# Reshaping a nanobody against a Ruminococcus SMI1/KNR4 protein

A tyrosine sits on a helix of an SMI1/KNR4 family protein from an unclassified Ruminococcus, just after a pair of glutamates. Its ring offers a surface to pack against, while its hydroxyl and backbone can form hydrogen bonds. This protein is our target, and the binder is a 122-residue nanobody.

Target sequence: MNIAEKYMTDMELNEPSNPLEINKTEDKLKIKFPEQYKKFLLSHNGAEGSIGENSYLVIWSIEDIISLNEEYGVFEFTPEILYFGSDGGDMAYAFDRRNSAVKIVEIPFESISVNDAVTLSDDFDDFIKLIYNR

Starting nanobody: QVQLQESGGGLVQAGDSLRLSCTTSGSINSFFAVGWFRQAPGEEREFGASIAINGVTNYADSVKGRFTISRDNAKNTVYLQMNSLKAEDTAVYYCAAKENYDRPFKESPDYWGQGTQVTVSS

The predicted pose of the binder on its target:
């Protein structure tokens, strides 16, 4: 059972992404997305809803990644961080690329500093499990 | 119900300055972004400027360097300072806000004000 079938049963899951759109986005951003995240997008190009007993999760579609990160000032102020979703409220979820291994962090949308980021997990699947169990 | 109230429009001469205000009915911090669009007669509504909850500002190329967006959280108000006004800036200016963090503001604001007319004569 994949992570969506196990942990995301109460969420609205989007239709699959086009692999070409993922590649175009990686090329434009000059980054490599984590393989687990790309695998998720190939099945569901974003998702939104309740997860676990206490949490809400939004994962953005690939088409919105660049413009939302631009609107939040990522490329100007926090280029080491790339937002990919939110808790549906004040907290963004992001890939933190400051180290050789990409980690997943949470950071308030009100912030413009990487110092406010809190590390949640070492990969995307563990991130989903963590939010589910919160 | 969310309400956005614009003020500060009017008739001015080219080269003048004007400041628009937009006051929100609730806390401005409940919005992910607040900003301004404008619509000249016979044209589509176009993005002008926005300010996100983290203070990051964005501007259309046509106003960059002349317009400045800012906000005052204590007053639940966003300002658009318009300097070096040109006849082409003549339009109805709409305040817009977005509660949803998960769609781009420029493409899909959630709420709109009624608009305030700005007329720039040469």
């Amino acid at each position: 059972m994949n992570i969506a079938e196990k942990y995301m049963t109460d969420m609205e899951l989007n239709e699959p992404s086009n692999p070409l759109e993922i590649n175009k986005t990686e090329d434009k951003l000059k980054i490599k997305f984590p393989e687990q995240y790309k695998k998720f997008l190939l099945s569901h190009n974003g998702a939104e809803g309740s997860i676990g007993e206490n949490s809400y999760l939004v994962i953005w579609s690939i088409e919105d990644i660049i413009s939302l990160n631009e609107e939040y000032g990522v490329f100007e102020f926090t280029p080491e961080i790339l937002y990919f979703g939110s808790d549906g409220g004040d907290m963004a979820y992001a890939f933190d690329r400051r180290n050789s291994a990409v980690k997943i962090v949470e950071i308030p949308f009100e912030s413009i500093s990487v110092n406010d980021a809190v590390t949640l997990s070492d990969d995307f699947d563990d991130f989903i499990k963590l939010i589910y169990n919160r | 119900q969310v309400q956005l109230q614009e003020s500060g429009g009017g008739l001015v001469q080219a080269g003048d300055s004007l400041r628009l205000s937009c006051t929100t009915s609730g806390s401005i911090n409940s919005f992910f972004a607040v900003g301004w669009f404008r619509q000249a007669p016979g044209e589509e509504r176009e993005f002008g400027a926005s300010i996100a909850i983290n203070g990051v500002t964005n501007y259309a190329d046509s106003v960059k360097g002349r317009f400045t967006i800012s906000r005052d959280n204590a007053k639940n108000t966003v300002y658009l300072q318009m300097n070096s006004l040109k006849a082409e800036d003549t339009a109805v200016y709409y305040c817009a806000a977005k509660e949803n963090y998960d769609r781009p503001f420029k493409e899909s604001p959630d709420y709109w004000g009624q608009g305030t007319q700005v007329t720039v004569s040469s």

Every structure and binding outcome here is computed, with no experimental measurement behind it. Residues are numbered sequentially along each chain, not by an antibody scheme.

At the start, the binder's F32 in CDR1, I53 in CDR2 and Y101 in CDR3 gather around target F109. Binder N54 and V56 meet that helical tyrosine, Y72, and the CDR3 backbone hydrogen-bonds to target E71. Each new design is built from, and compared with, the best one so far: the working design.

## V34→M/I53→R/P104→S

Think of V34→M/I53→R/P104→S as a predicted upgrade to binding. In CDR2, I53 lay against target F109 and E110, whereas arginine answers E110's charge with a salt bridge. In CDR3, P104 rested on target D64, S67 and L68, whereas serine hydrogen-bonds to E71. Position 34 makes no stable contact either way.

Giving two glutamates polar partners plausibly helps, though no single replacement can take the credit. All three carry forward.

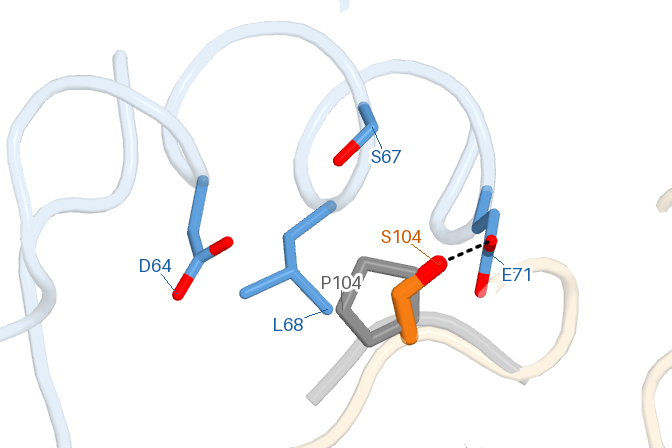
Binder P104→S near target D64, S67, L68 and E71, with the old side chain gray, the new one orange and target residues blue. Only one of the repeated predictions is pictured each time, with dashes for its possible hydrogen bonds; only those that persist from model to model count as bonds in the text.

## A52→L

A52→L leaves the binder's modelled hold on the target tighter. The small CDR2 alanine had no lasting contact, but leucine reaches target Y72, probably covering part of its ring. Binder N58 also gains a hydrogen bond to the backbone of target E71. Binder R103 picks up a salt bridge to target E48, as K106 loses one to target E70. L52 joins the working design.

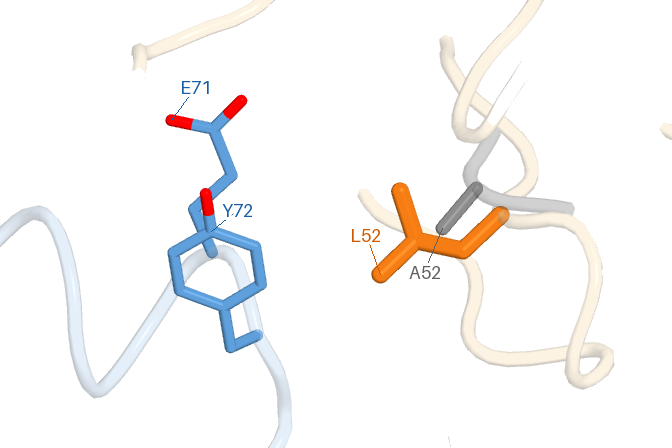
Binder A52→L beside target E71 and Y72.

## F32→L/R103→G/S104→P

Predicted affinity after F32→L/R103→G/S104→P is sharply reduced. Binder F32 had settled against target Y72, which leucine fails to hold. Glycine gives up R103's salt bridge to target E48 and its backbone hydrogen bond to Y72. Proline rests on target L68 but has no hydroxyl for E71. The combined loss of polar links may explain the drop, and the working design stands.

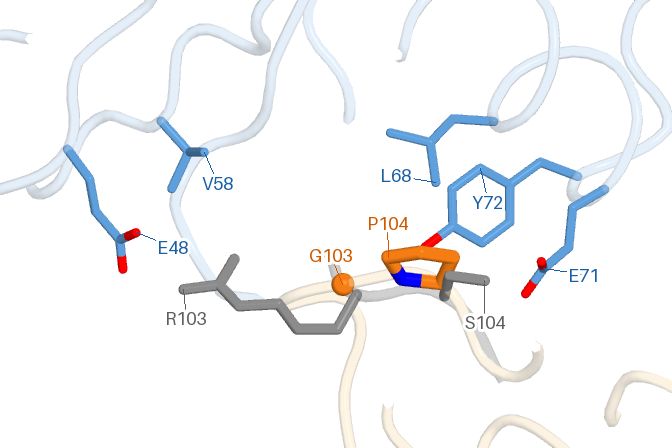
Binder R103→G/S104→P with target E48, V58, L68, E71 and Y72.

## Y101→F/D102→L/R103→Y

The computed effect of Y101→F/D102→L/R103→Y on binding is unfavorable. Phenylalanine still lies against target D90 and F109 but lacks the hydroxyl that bonded to E110. Leucine, like the aspartate before it, only grazes the target. At 103, a salt bridge to target E48 becomes an uncharged tyrosine's hydrogen bond. A greasier CDR3 seems a poorer match for these acids, and the replacements are dropped.

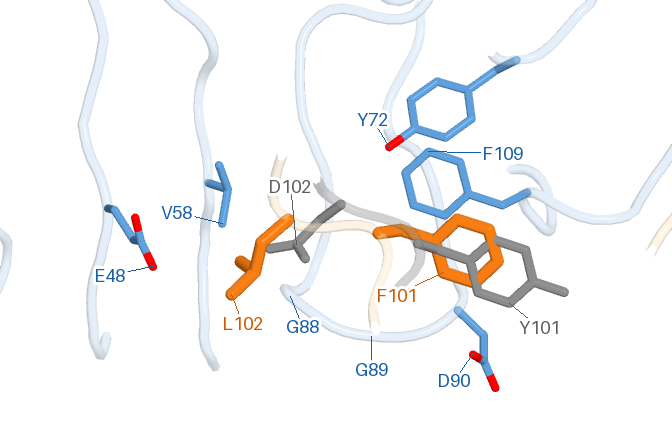
Binder Y101→F/D102→L among target residues including V58, Y72, D90 and F109.

## N29→S/K98→G/D102→N

When N29→S/K98→G/D102→N is applied, binding is expected to stay about the same. Positions 29 and 98 have no regular contact before or after. Where D102 merely brushed the surface, asparagine nestles against target V58 and hydrogen-bonds to W60 and S86. Binder R103 loses its salt bridge to target E48, however, which may cancel the gain. The working design is unchanged.

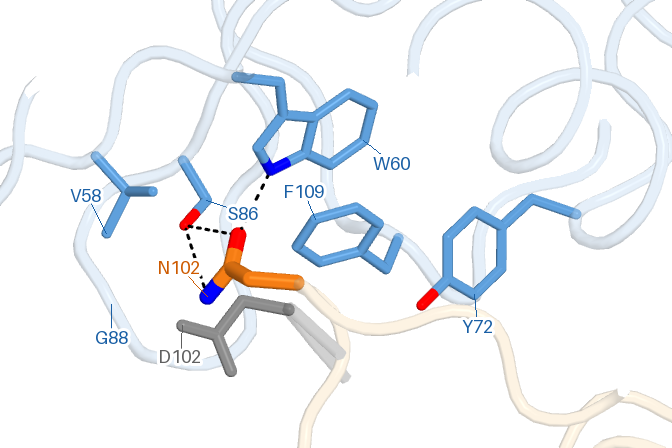
Binder D102→N with target V58, W60, S86 and their neighbors.

## F32→I/K98→G/D102→N

F32→I/K98→G/D102→N is predicted to favor binding. N102 again engages target V58, W60 and S86, the bridge to E48 again disappears, and G98 makes no stable contact. In CDR1, isoleucine only skims target Y72, where phenylalanine packed against it.

This design differs from the previous one only at binder positions 29 and 32. That points toward I32, although its contacts don't explain a benefit. All three replacements enter the working design.

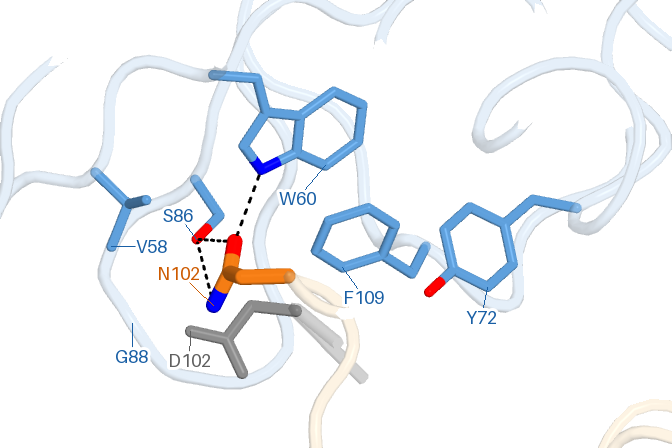
Binder D102→N amid target V58, W60, Y72, S86, G88 and F109.

## L52→A/N54→T/V56→Y

Think of L52→A/N54→T/V56→Y as a major downgrade to predicted binding. Alanine lets go of target Y72, and threonine stays against E110 without N54's hydrogen bond to its backbone. The new tyrosine spreads over target E71, Y72, G73 and F77, where valine touched only F77.

Meanwhile, binder R53 loses a salt bridge that it makes to target D90 in the working design. Broader coverage apparently cannot repay these specific CDR2 losses, so nothing is kept.

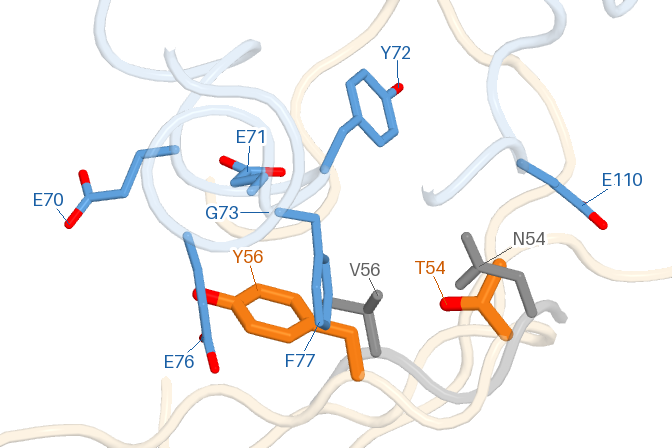
Binder N54→T/V56→Y near target residues including E71, Y72, G73, F77 and E110.

## K106→F

K106→F leaves the modelled hold much as it was. Both side chains lie against target E71, and the phenylalanine version adds a backbone hydrogen bond to it. Lysine's charge therefore seems dispensable at this CDR3 position, even beside a glutamate. The working design retains K106.

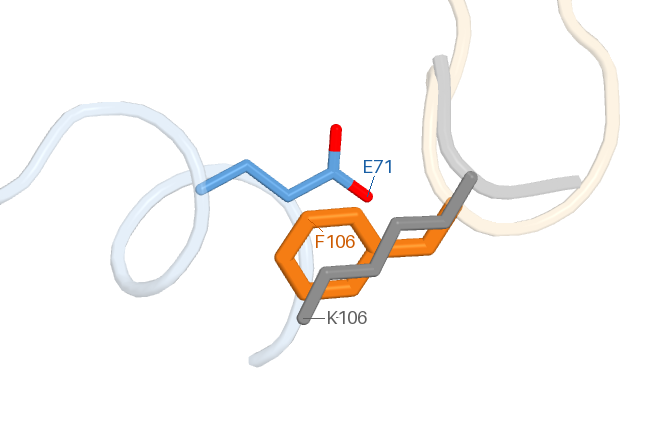
Binder K106→F next to target E71.

## N54→K/Y101→H/K106→H

Computed affinity after N54→K/Y101→H/K106→H is reduced. Lysine at 54 trades a hydrogen bond to the target backbone at E110 for others at Y72, F109 and S111. Histidine at 101 bonds to target Y72 and D90 instead of E110, while H106 stays against E71.

Two hydrogen bonds to target E110 are gone, as is binder R53's bridge to D90, and these may matter more than the new links. The design is set aside.

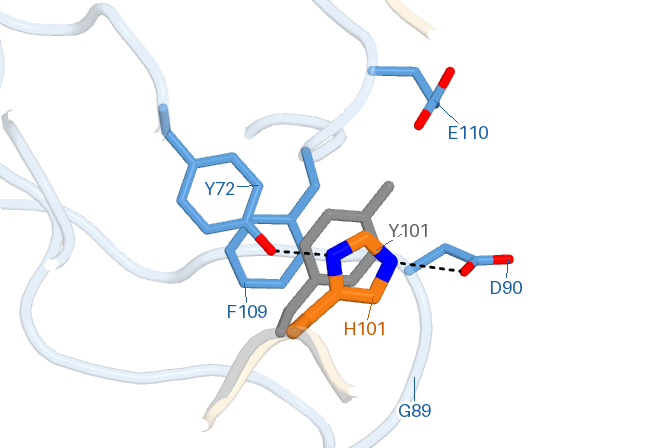
Binder Y101→H with target Y72, G89, D90, F109 and E110.

## L52→W/N100→S/F105→T

The predicted effect of L52→W/N100→S/F105→T on binding is strongly unfavorable. Tryptophan keeps leucine's contact with target Y72 and adds packing and a hydrogen bond at E71. Serine loses N100's faint touch on Y72, and threonine preserves F105's backbone bond to E71.

Elsewhere, binder R53 loses its bridge to target D90, and Y101 and N102 lose their packing against target Y72 and V58, respectively. The bulky indole may displace its neighbors, though its effect isn't isolated. None of this carries forward.

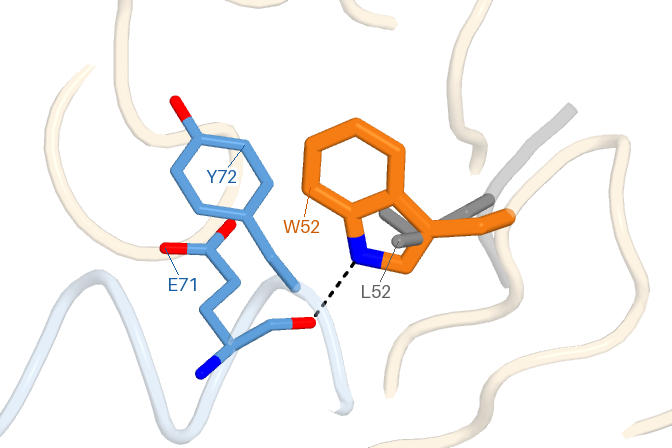
Binder L52→W beside target E71 and Y72.

## N102→G

With N102→G applied, predicted binding should persist roughly unchanged. Asparagine's contacts with target V58 and S86 vanish, but glycine's backbone hydrogen-bonds to W60 and Y72, so the main chain seems able to compensate. Binder R53 loses its bridge to target D90 here too, a warning against blaming that loss alone in other designs. N102 stays.

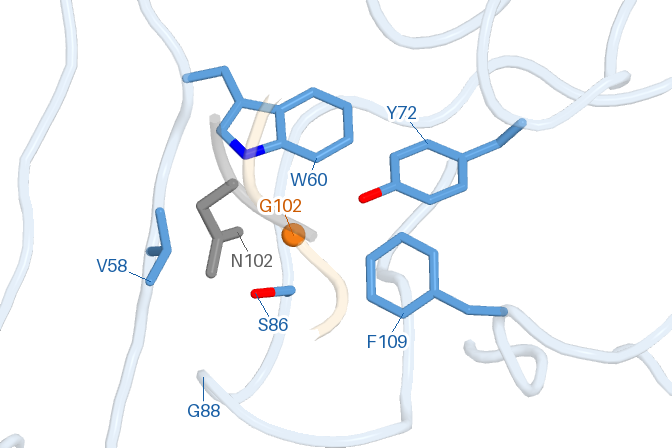
Binder N102→G near target residues including V58, W60, Y72 and S86.

## L52→I/V56→I/S104→P

L52→I/V56→I/S104→P disfavors binding in the model. I52 still meets target Y72, and I56 extends valine's reach from F77 to Y72 and G73. Proline exchanges serine's hydrogen bond to target E71 for packing against D64 and L68. Binder E107 also ends up near the similarly negative target D64. The lost bond and this repulsion could outweigh the extra packing, and the working design holds.

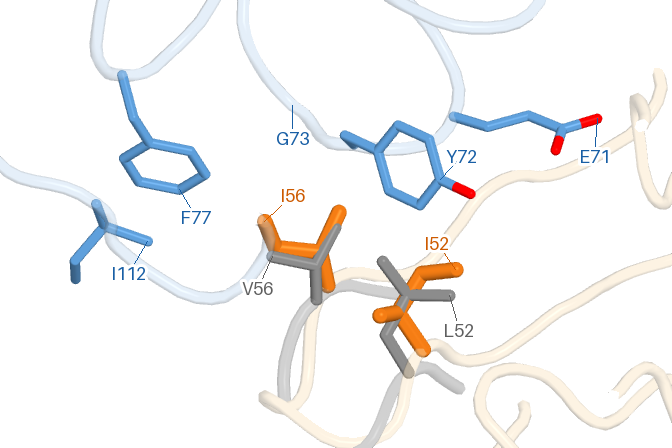
Binder L52→I/V56→I with target E71, Y72, G73, F77 and I112.

## L52→A/R53→I/G98→N

Think of L52→A/R53→I/G98→N as a large step down in expected binding. Alanine gives up target Y72 and scarcely reaches E71. Isoleucine still touches target E110 but cannot form arginine's salt bridges to it and D90. Position 98 remains without a stable contact. Stripping CDR2 of both a hydrophobic contact and a positive charge is the likely cost, and the design is discarded.

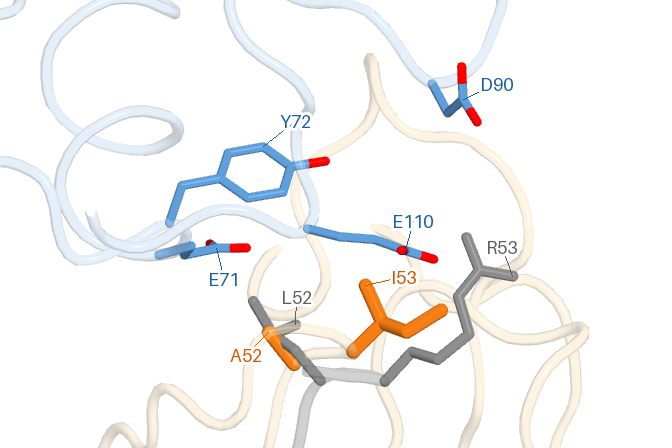
Binder L52→A/R53→I near target E71, Y72, D90 and E110.

## L52→A/N54→D/Y101→N

L52→A/N54→D/Y101→N leaves the predicted hold far looser. The variant cannot be placed reliably on the target, so its contacts are unknown. Chemically, it shrinks two side chains that packed against target Y72 and adds a negative charge where N54 met target E110. Any of these could hurt, and none is adopted.

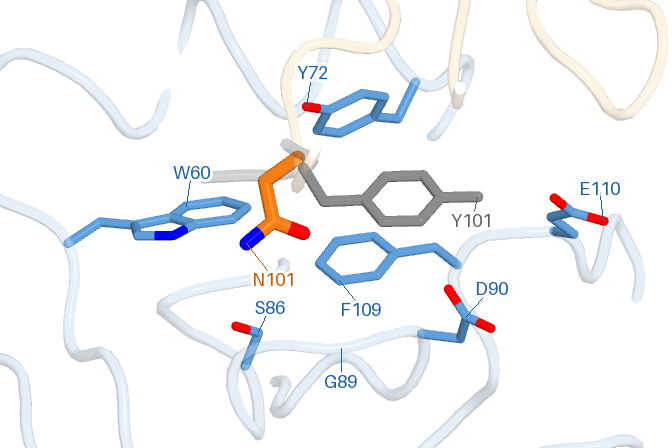
Binder Y101→N, with the variant laid onto the working design's pose, near target Y72, D90, F109 and E110.

## N58→V/Y101→L/F105→Y

Modelled affinity after N58→V/Y101→L/F105→Y falls steeply. The binder's new valine touches target E71 but cannot hydrogen-bond to its backbone as N58 did. Leucine keeps target Y72 and F109 while losing Y101's packing against D90 and its bond to E110. Position 105 retains its backbone bond to E71. The two missing polar groups are plausible culprits, and the working design remains.

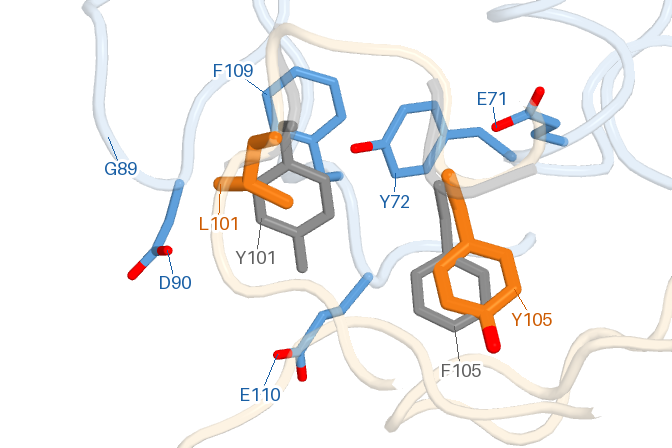
Binder Y101→L/F105→Y with target E71, Y72, G89, D90, F109 and E110.

## N102→H

The computed effect of N102→H on binding is unfavorable. Histidine still lies against target V58 and bonds to W60 through its backbone, but the bond to S86 goes, along with binder R53's bridge to target D90. Glycine lost both of those without a clear penalty, so the ring's bulk may be the real problem. N102 is retained.

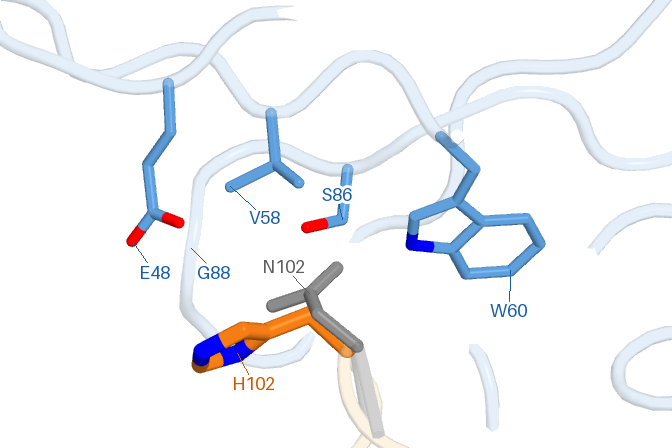
Binder N102→H among target E48, V58, W60, S86 and G88.

## The final design and what this target wants

The best design overall carries F32→I/V34→M/A52→L/I53→R/K98→G/D102→N/P104→S. It is predicted to bind far better than the starting nanobody, and its interface is modelled with confidence.

Final sequence: QVQLQESGGGLVQAGDSLRLSCTTSGSINSFIAMGWFRQAPGEEREFGASILRNGVTNYADSVKGRFTISRDNAKNTVYLQMNSLKAEDTAVYYCAAGENYNRSFKESPDYWGQGTQVTVSS

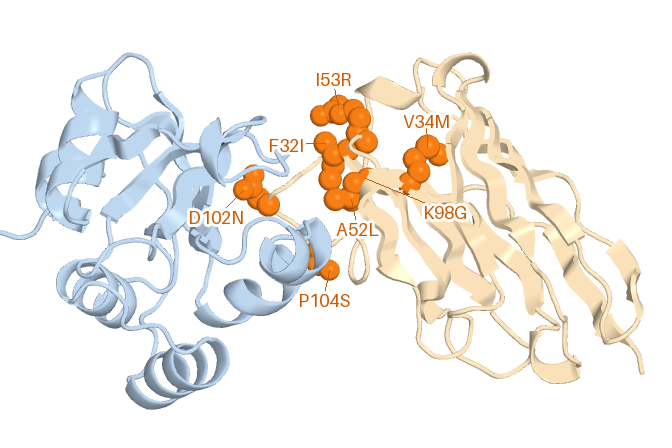
The whole final complex, with the target pale blue, the binder pale orange and side chains that differ from the start as orange spheres.

The predictions favor moderate hydrophobic packing around target Y72, surrounded by polar partners for the acids E71, D90 and E110. In CDR2, leucine at 52 has the clearest support, having helped on its own. The favored loop also has arginine at 53 for target D90 and E110, asparagines at 54 and 58 for the target backbone, and a compact valine at 56 against F77.

In CDR3, the predictions favor tyrosine at 101, whose ring meets target Y72 and F109 while its hydroxyl reaches E110. Position 102 suits asparagine or glycine. Serine at 104 and the backbone at 105 hold target E71, while 106 accepts either lysine or phenylalanine.

They argue against histidine at 102 and, less certainly because the replacements came in groups, against alanine or tryptophan at 52, proline at 104, and giving up R53, N54, N58 or Y101. On this surface, extra packing appears to be a poor trade for a well-placed hydrogen bond or charge.